Ranking variants of a minibinder against an XRE family regulator

The target is a bacterial transcriptional regulator of the XRE family. Its binding site spans helices and loops in the C-terminal half of the chain, where hydrophobic side chains lie among basic, acidic and small polar ones.

Target sequence: MWGLGKKRTKLGKFLDKHGRTQQELAKAAGVNKETVSKACSDPDYSPTVKTLSKLMKALRKLDSNVKAEDFFDI

Starting binder, a helical miniprotein of 91 residues: SNAKYSLEEVANTFKEVLAEGDEDSPDIAVNIIDINAIAARKTGEYKKGLKILKEMHEMSKNMKDADKYSDGMEQAEKGIKEMRRLIRESQ

Nothing here comes from an assay: all structures and effects on binding are a model's predictions.

The binder meets the site with its N-terminal loop and first two helices. Each candidate is built on the best design so far, called the template, and compared with it. Changes are always in the binder, and they carry forward only when predicted binding improves.

The first candidate has tryptophan in place of Thr13, in helix 1. Predicted binding is much weaker. Threonine rests against the target's Val49 and Lys50, whereas the tryptophan variant cannot be placed reliably on the target. A large ring probably does not fit this space.

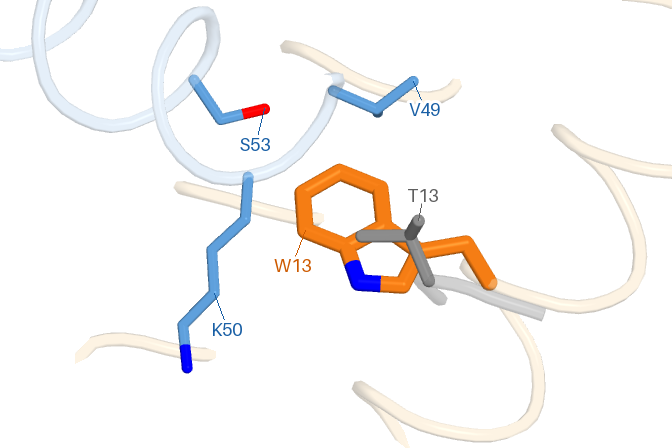
Tryptophan in place of Thr13 near target Val49, Lys50 and Ser53, with the old side chain gray, the new one orange and target residues blue. Throughout, dashed lines are the polar contacts of just the one model drawn; some don't hold up in repeat predictions, and the text doesn't count them.

Tryptophan in place of Lys42, in helix 2, weakens predicted binding. Lysine forms a salt bridge with the target's Asp73 and lies against its Ile74. Tryptophan has no charge to offer the aspartate and only grazes the isoleucine, which likely explains the loss.

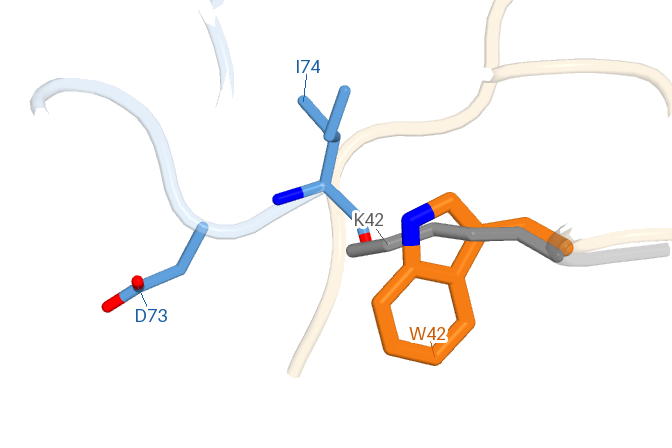
Tryptophan in place of Lys42, with target Asp73 and Ile74.

With phenylalanine in place of Ile32, also in helix 2, predicted binding is weaker. The ring keeps the contact with target Val49 and adds Ser53, but binder Tyr5, Thr13 and Lys42 each lose some packing. The extra bulk may nudge the rest of the interface out of position.

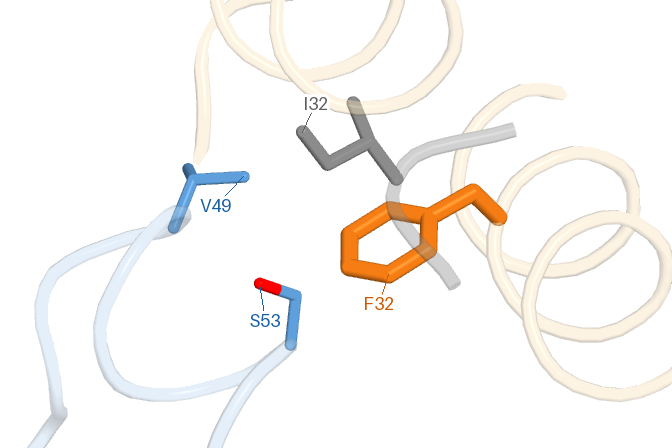
Phenylalanine in place of Ile32, with target Val49 and Ser53.

Tryptophan in place of Glu9, in helix 1, leaves predicted binding about the same. Glutamate touches target Val49, and tryptophan reaches Thr48 as well. There seems to be room for a ring here, but the added contact brings no clear benefit.

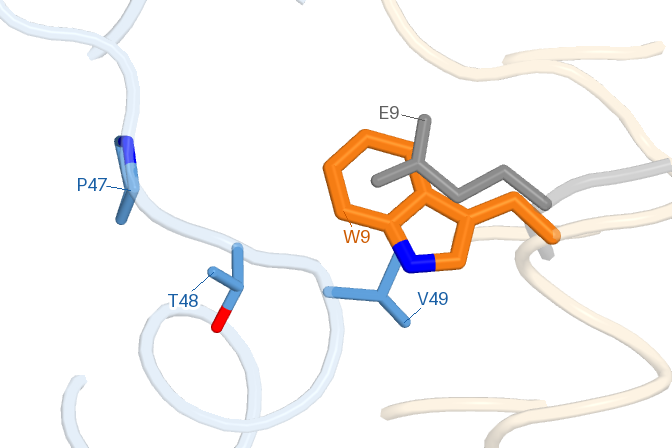
Tryptophan in place of Glu9, with target Pro47, Thr48 and Val49.

Next comes glutamate in place of Lys47, in the binder's helix 3, and predicted binding is essentially unchanged. Neither side chain has a lasting contact with the target, presumably why even a charge reversal matters so little.

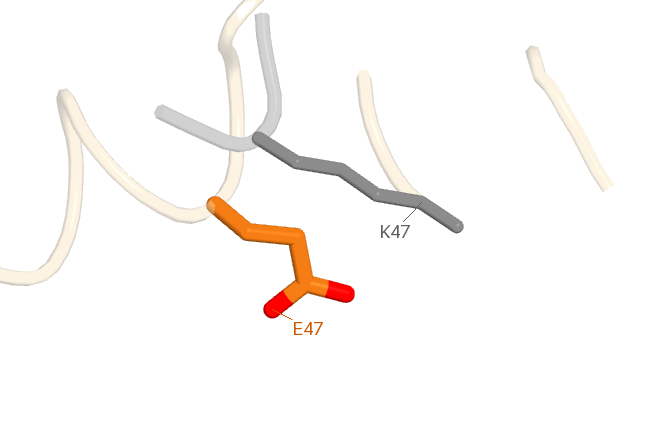
Glutamate in place of binder Lys47, with no target residue near enough to draw.

One candidate combines phenylalanine in place of Glu9 with tryptophan in place of Glu20, both in helix 1. Predicted binding is far weaker. In the template, Glu9 touches target Val49 and Glu20 pairs with target Lys50; the candidate has no dependable bound arrangement. Losing the salt bridge is a plausible cause, but neither change is tested alone.

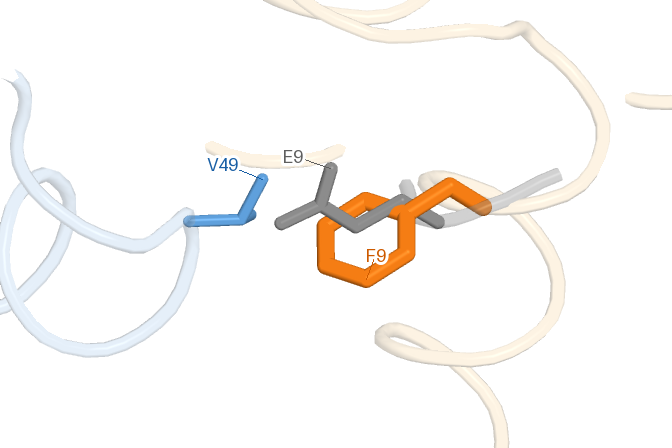
Phenylalanine in place of Glu9, with target Val49.

Arginine in place of Val10, in helix 1, gives weaker predicted binding. Valine only brushes target Val49, while arginine presses against it. Binder Asn31 and Ile35 gain contacts too, but Tyr5 loses its hydrogen bond to the backbone of target Pro47 and its packing with Val49 and Leu52. Disturbing that tyrosine appears to outweigh the gains.

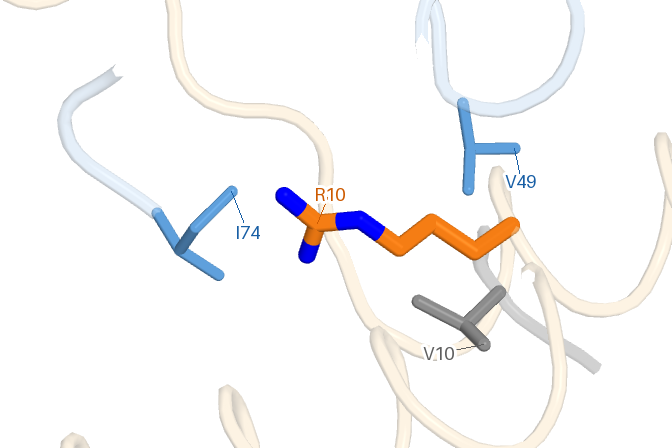
Arginine in place of Val10, with target Val49 and Ile74.

With tryptophan in place of Val10, predicted binding is again weaker. Valine's light touch on target Val49 gives way to a complex too uncertain for its contacts to be read. Together with the arginine result, this suggests that large side chains suit the position poorly.

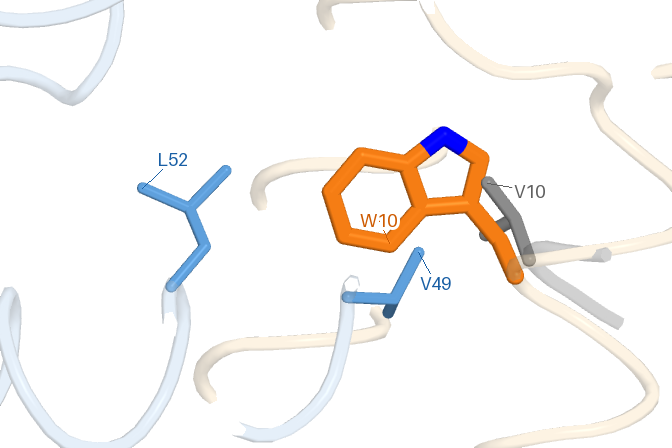
Tryptophan in place of Val10, with target Val49 and Leu52.

Leucine in place of Ile28, in helix 2, strengthens predicted binding. Isoleucine contacts target Lys54; leucine spreads across Ser53, Lys54 and Lys57, and its backbone hydrogen-bonds to Ser53. Binder Ile32 also reaches that serine, and binder Lys4 gains a backbone hydrogen bond with target Ile74. Moving the side chain's branch outward may fit the lysines' hydrocarbon stems better without adding bulk. This candidate becomes the template.

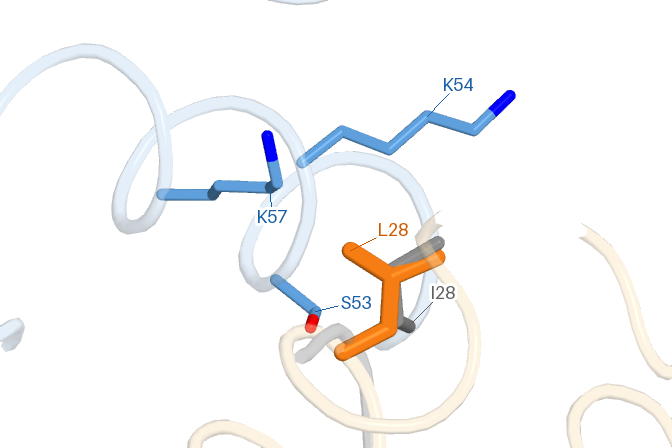
Leucine in place of Ile28, with target Ser53, Lys54 and Lys57.

A turn along the helix, glutamate in place of Asn31 makes predicted binding stronger. Asparagine hydrogen-bonds to target Arg60 and the backbone of Ser53. Glutamate instead forms a salt bridge with Arg60 and lies along Ser53, Met56 and Lys57, so both its charge and its length probably help. Binder Ile35 gains packing, although Leu28 loses its backbone hydrogen bond. The template now carries Leu28 and Glu31.

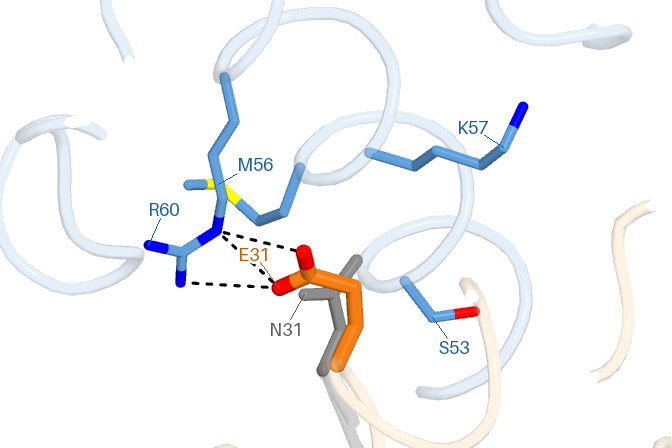
Glutamate in place of Asn31, with target Ser53, Met56, Lys57 and Arg60.

On this template, tryptophan in place of Val10 makes predicted binding much weaker. Where valine skims target Val49, the ring sits against both Val49 and Leu52. Binder Ile35 and Lys42 gain contacts, while Tyr5, Glu9 and Asp24 each lose some. Such scattered shifts suggest that the ring forces the binder to sit differently.

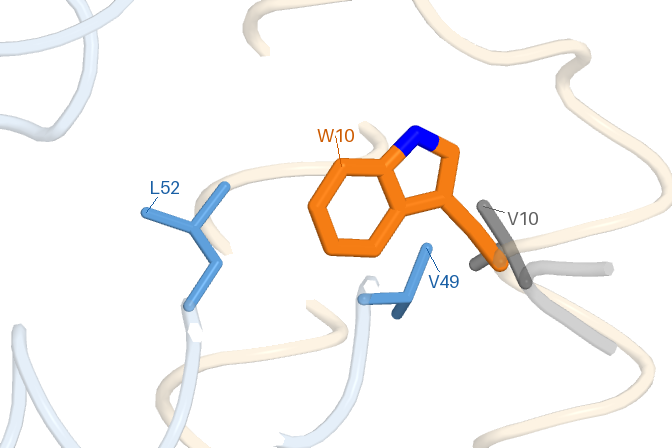
Tryptophan in place of Val10 on the updated template, with target Val49 and Leu52.

Serine in place of Ala3, in the N-terminal loop, comes together with valine in place of Ala39, in helix 2. Predicted binding is stronger. Ala3 hardly reaches target Ile74, whereas serine hydrogen-bonds to its backbone. Val39 lightly touches the same residue, where alanine had no steady contact. Binder Tyr5 and Ile35 give up some packing. A better hold on the target's C-terminus may explain the result, though neither change can be credited alone. Both join the template.

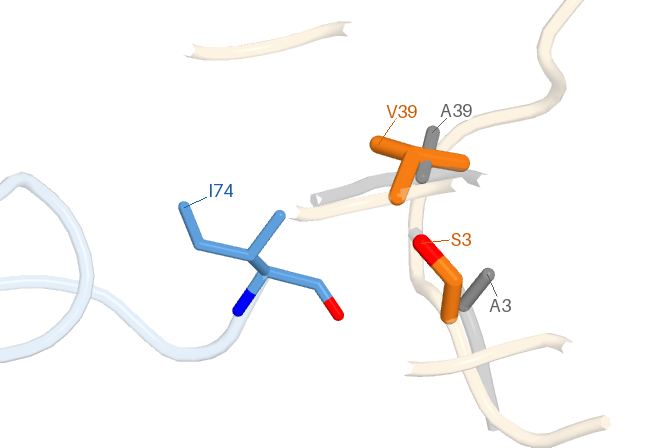
Serine in place of Ala3 and valine in place of Ala39, with target Ile74.

Serine in place of Ile38, in helix 2, makes little difference to predicted binding. Packing against target Glu69 and Ile74 is exchanged for a hydrogen bond to Glu69, while binder Asp34 and Arg41 gain salt bridges with target Lys67 and Glu69, respectively. The polar gains may offset the lost packing. The template keeps isoleucine.

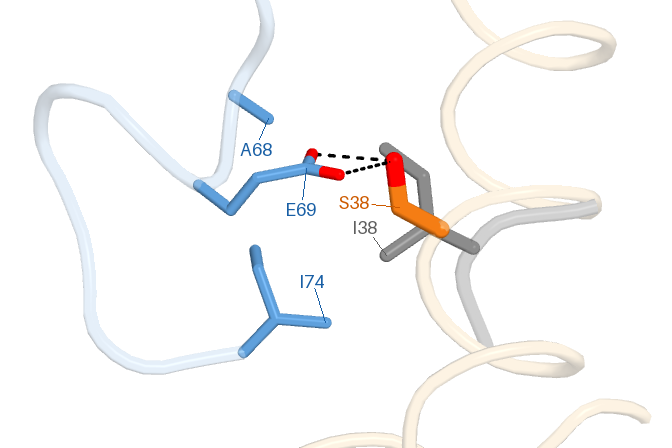
Serine in place of Ile38, with target Ala68, Glu69 and Ile74.

With aspartate in place of Glu16, in helix 1, predicted binding holds roughly level. The shorter side chain loses the salt bridge to target Lys50. That pairing may be dispensable because binder Glu20 engages the same lysine in the template.

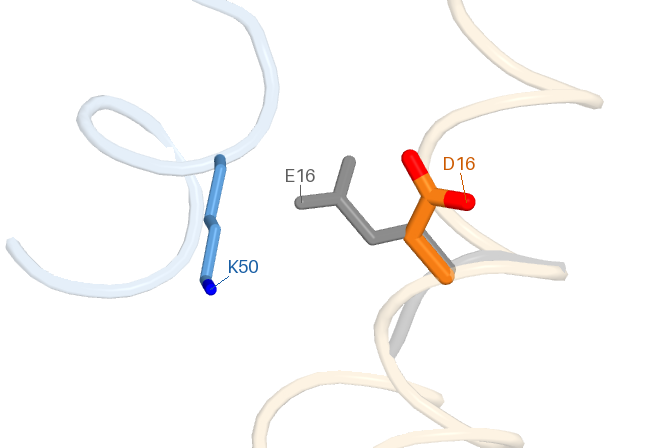
Aspartate in place of Glu16, with target Lys50.

Arginine in place of Lys42 leaves predicted binding much as it was. Both form a salt bridge with target Asp73, touch Ile74 and hydrogen-bond to its backbone. Either long, positive side chain appears to serve, and lysine stays.

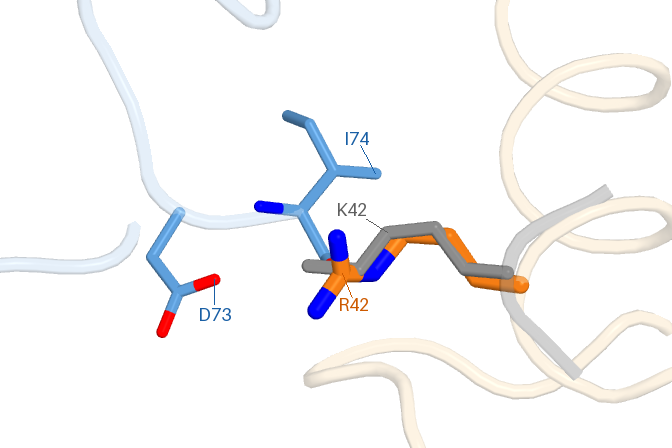
Arginine in place of Lys42, with target Asp73 and Ile74.

Leucine in place of Asp24 and leucine in place of Ile35, both in helix 2, together weaken predicted binding. Leu24 settles against target Lys57, which aspartate scarcely reaches. Leu35 keeps target Leu52 but trades Ser53 for Val49 and Ile74, and binder Ile32 also loses that serine. Either the altered packing or the removal of a negative charge near lysine could be responsible.

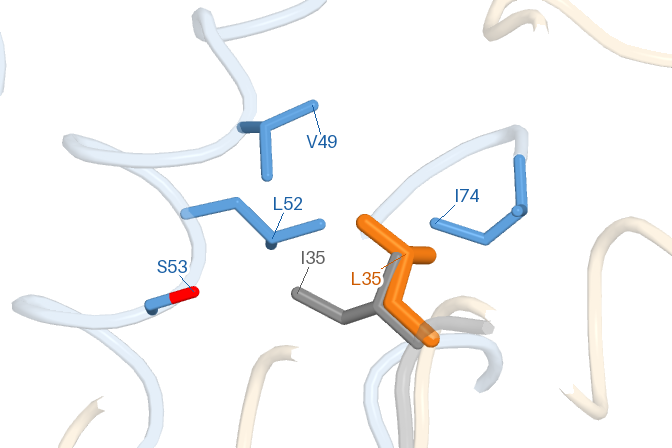
Leucine in place of Ile35, with target Val49, Leu52, Ser53 and Ile74.

With arginine in place of Lys4, in the N-terminal loop, predicted binding is about the same. Arginine preserves lysine's salt bridge to target Asp73 and contact with Ile74, and adds hydrogen bonds to target Ser46 and the backbone of Asp44. The contacts do not explain why this brings no gain.

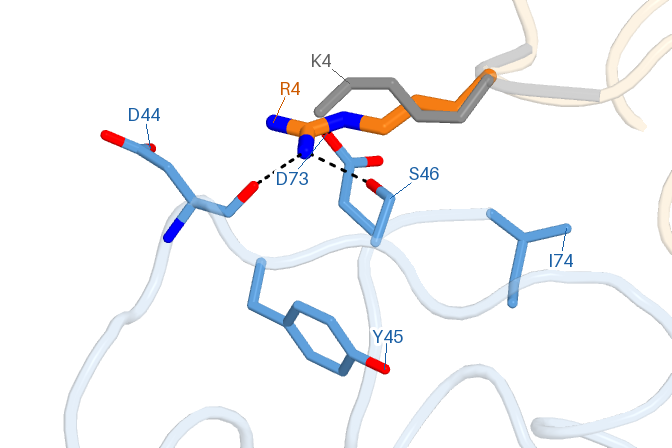
Arginine in place of Lys4, with target Asp44, Tyr45, Ser46, Asp73 and Ile74.

The best design of the series carries Ser3, Leu28, Glu31 and Val39. Its predicted binding is much stronger than the starting binder's, and its interface is modelled with confidence.

Its sequence: SNSKYSLEEVANTFKEVLAEGDEDSPDLAVEIIDINAIVARKTGEYKKGLKILKEMHEMSKNMKDADKYSDGMEQAEKGIKEMRRLIRESQ

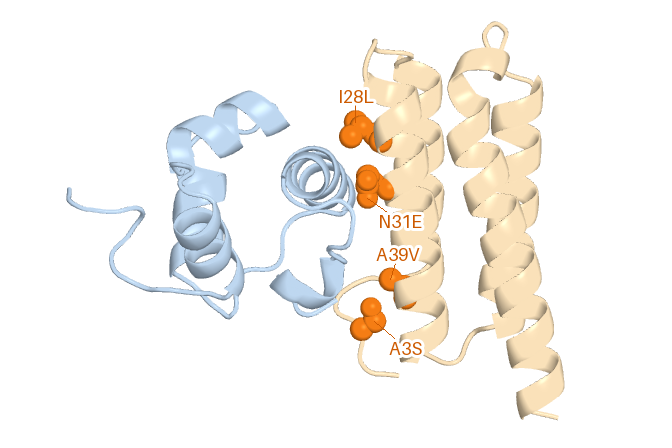
The whole final complex, with the target pale blue, the binder pale orange and side chains that differ from the start as orange spheres.

For this target, the predictions favor closely fitted packing bordered by complementary charges. The target's Val49, Leu52 and Ser53 are covered by binder Tyr5, Thr13, Ile32 and Ile35, with the tyrosine also hydrogen-bonding to the target backbone. Beside them, the best-supported preferences are leucine at binder position 28, against target Lys54 and Lys57, and glutamate at 31, reaching target Arg60. Binder Glu20 and Asp27 supply further acidic partners for the target's lysines.

At the target's C-terminal Asp73 and Ile74, the predictions favor a long, positive side chain at binder position 42 and accept lysine or arginine at 4. Serine at 3 and valine at 39 are favored as a pair, while positions 9, 16, 38 and 47 each tolerate the single change tried.

The predictions argue against large side chains at binder positions 10, 13 and 32, tryptophan at 42, paired aromatics at 9 and 20, and paired leucines at 24 and 35. A bigger residue can touch more of the target and still weaken predicted binding, so each new contact has to be weighed against what shifts elsewhere.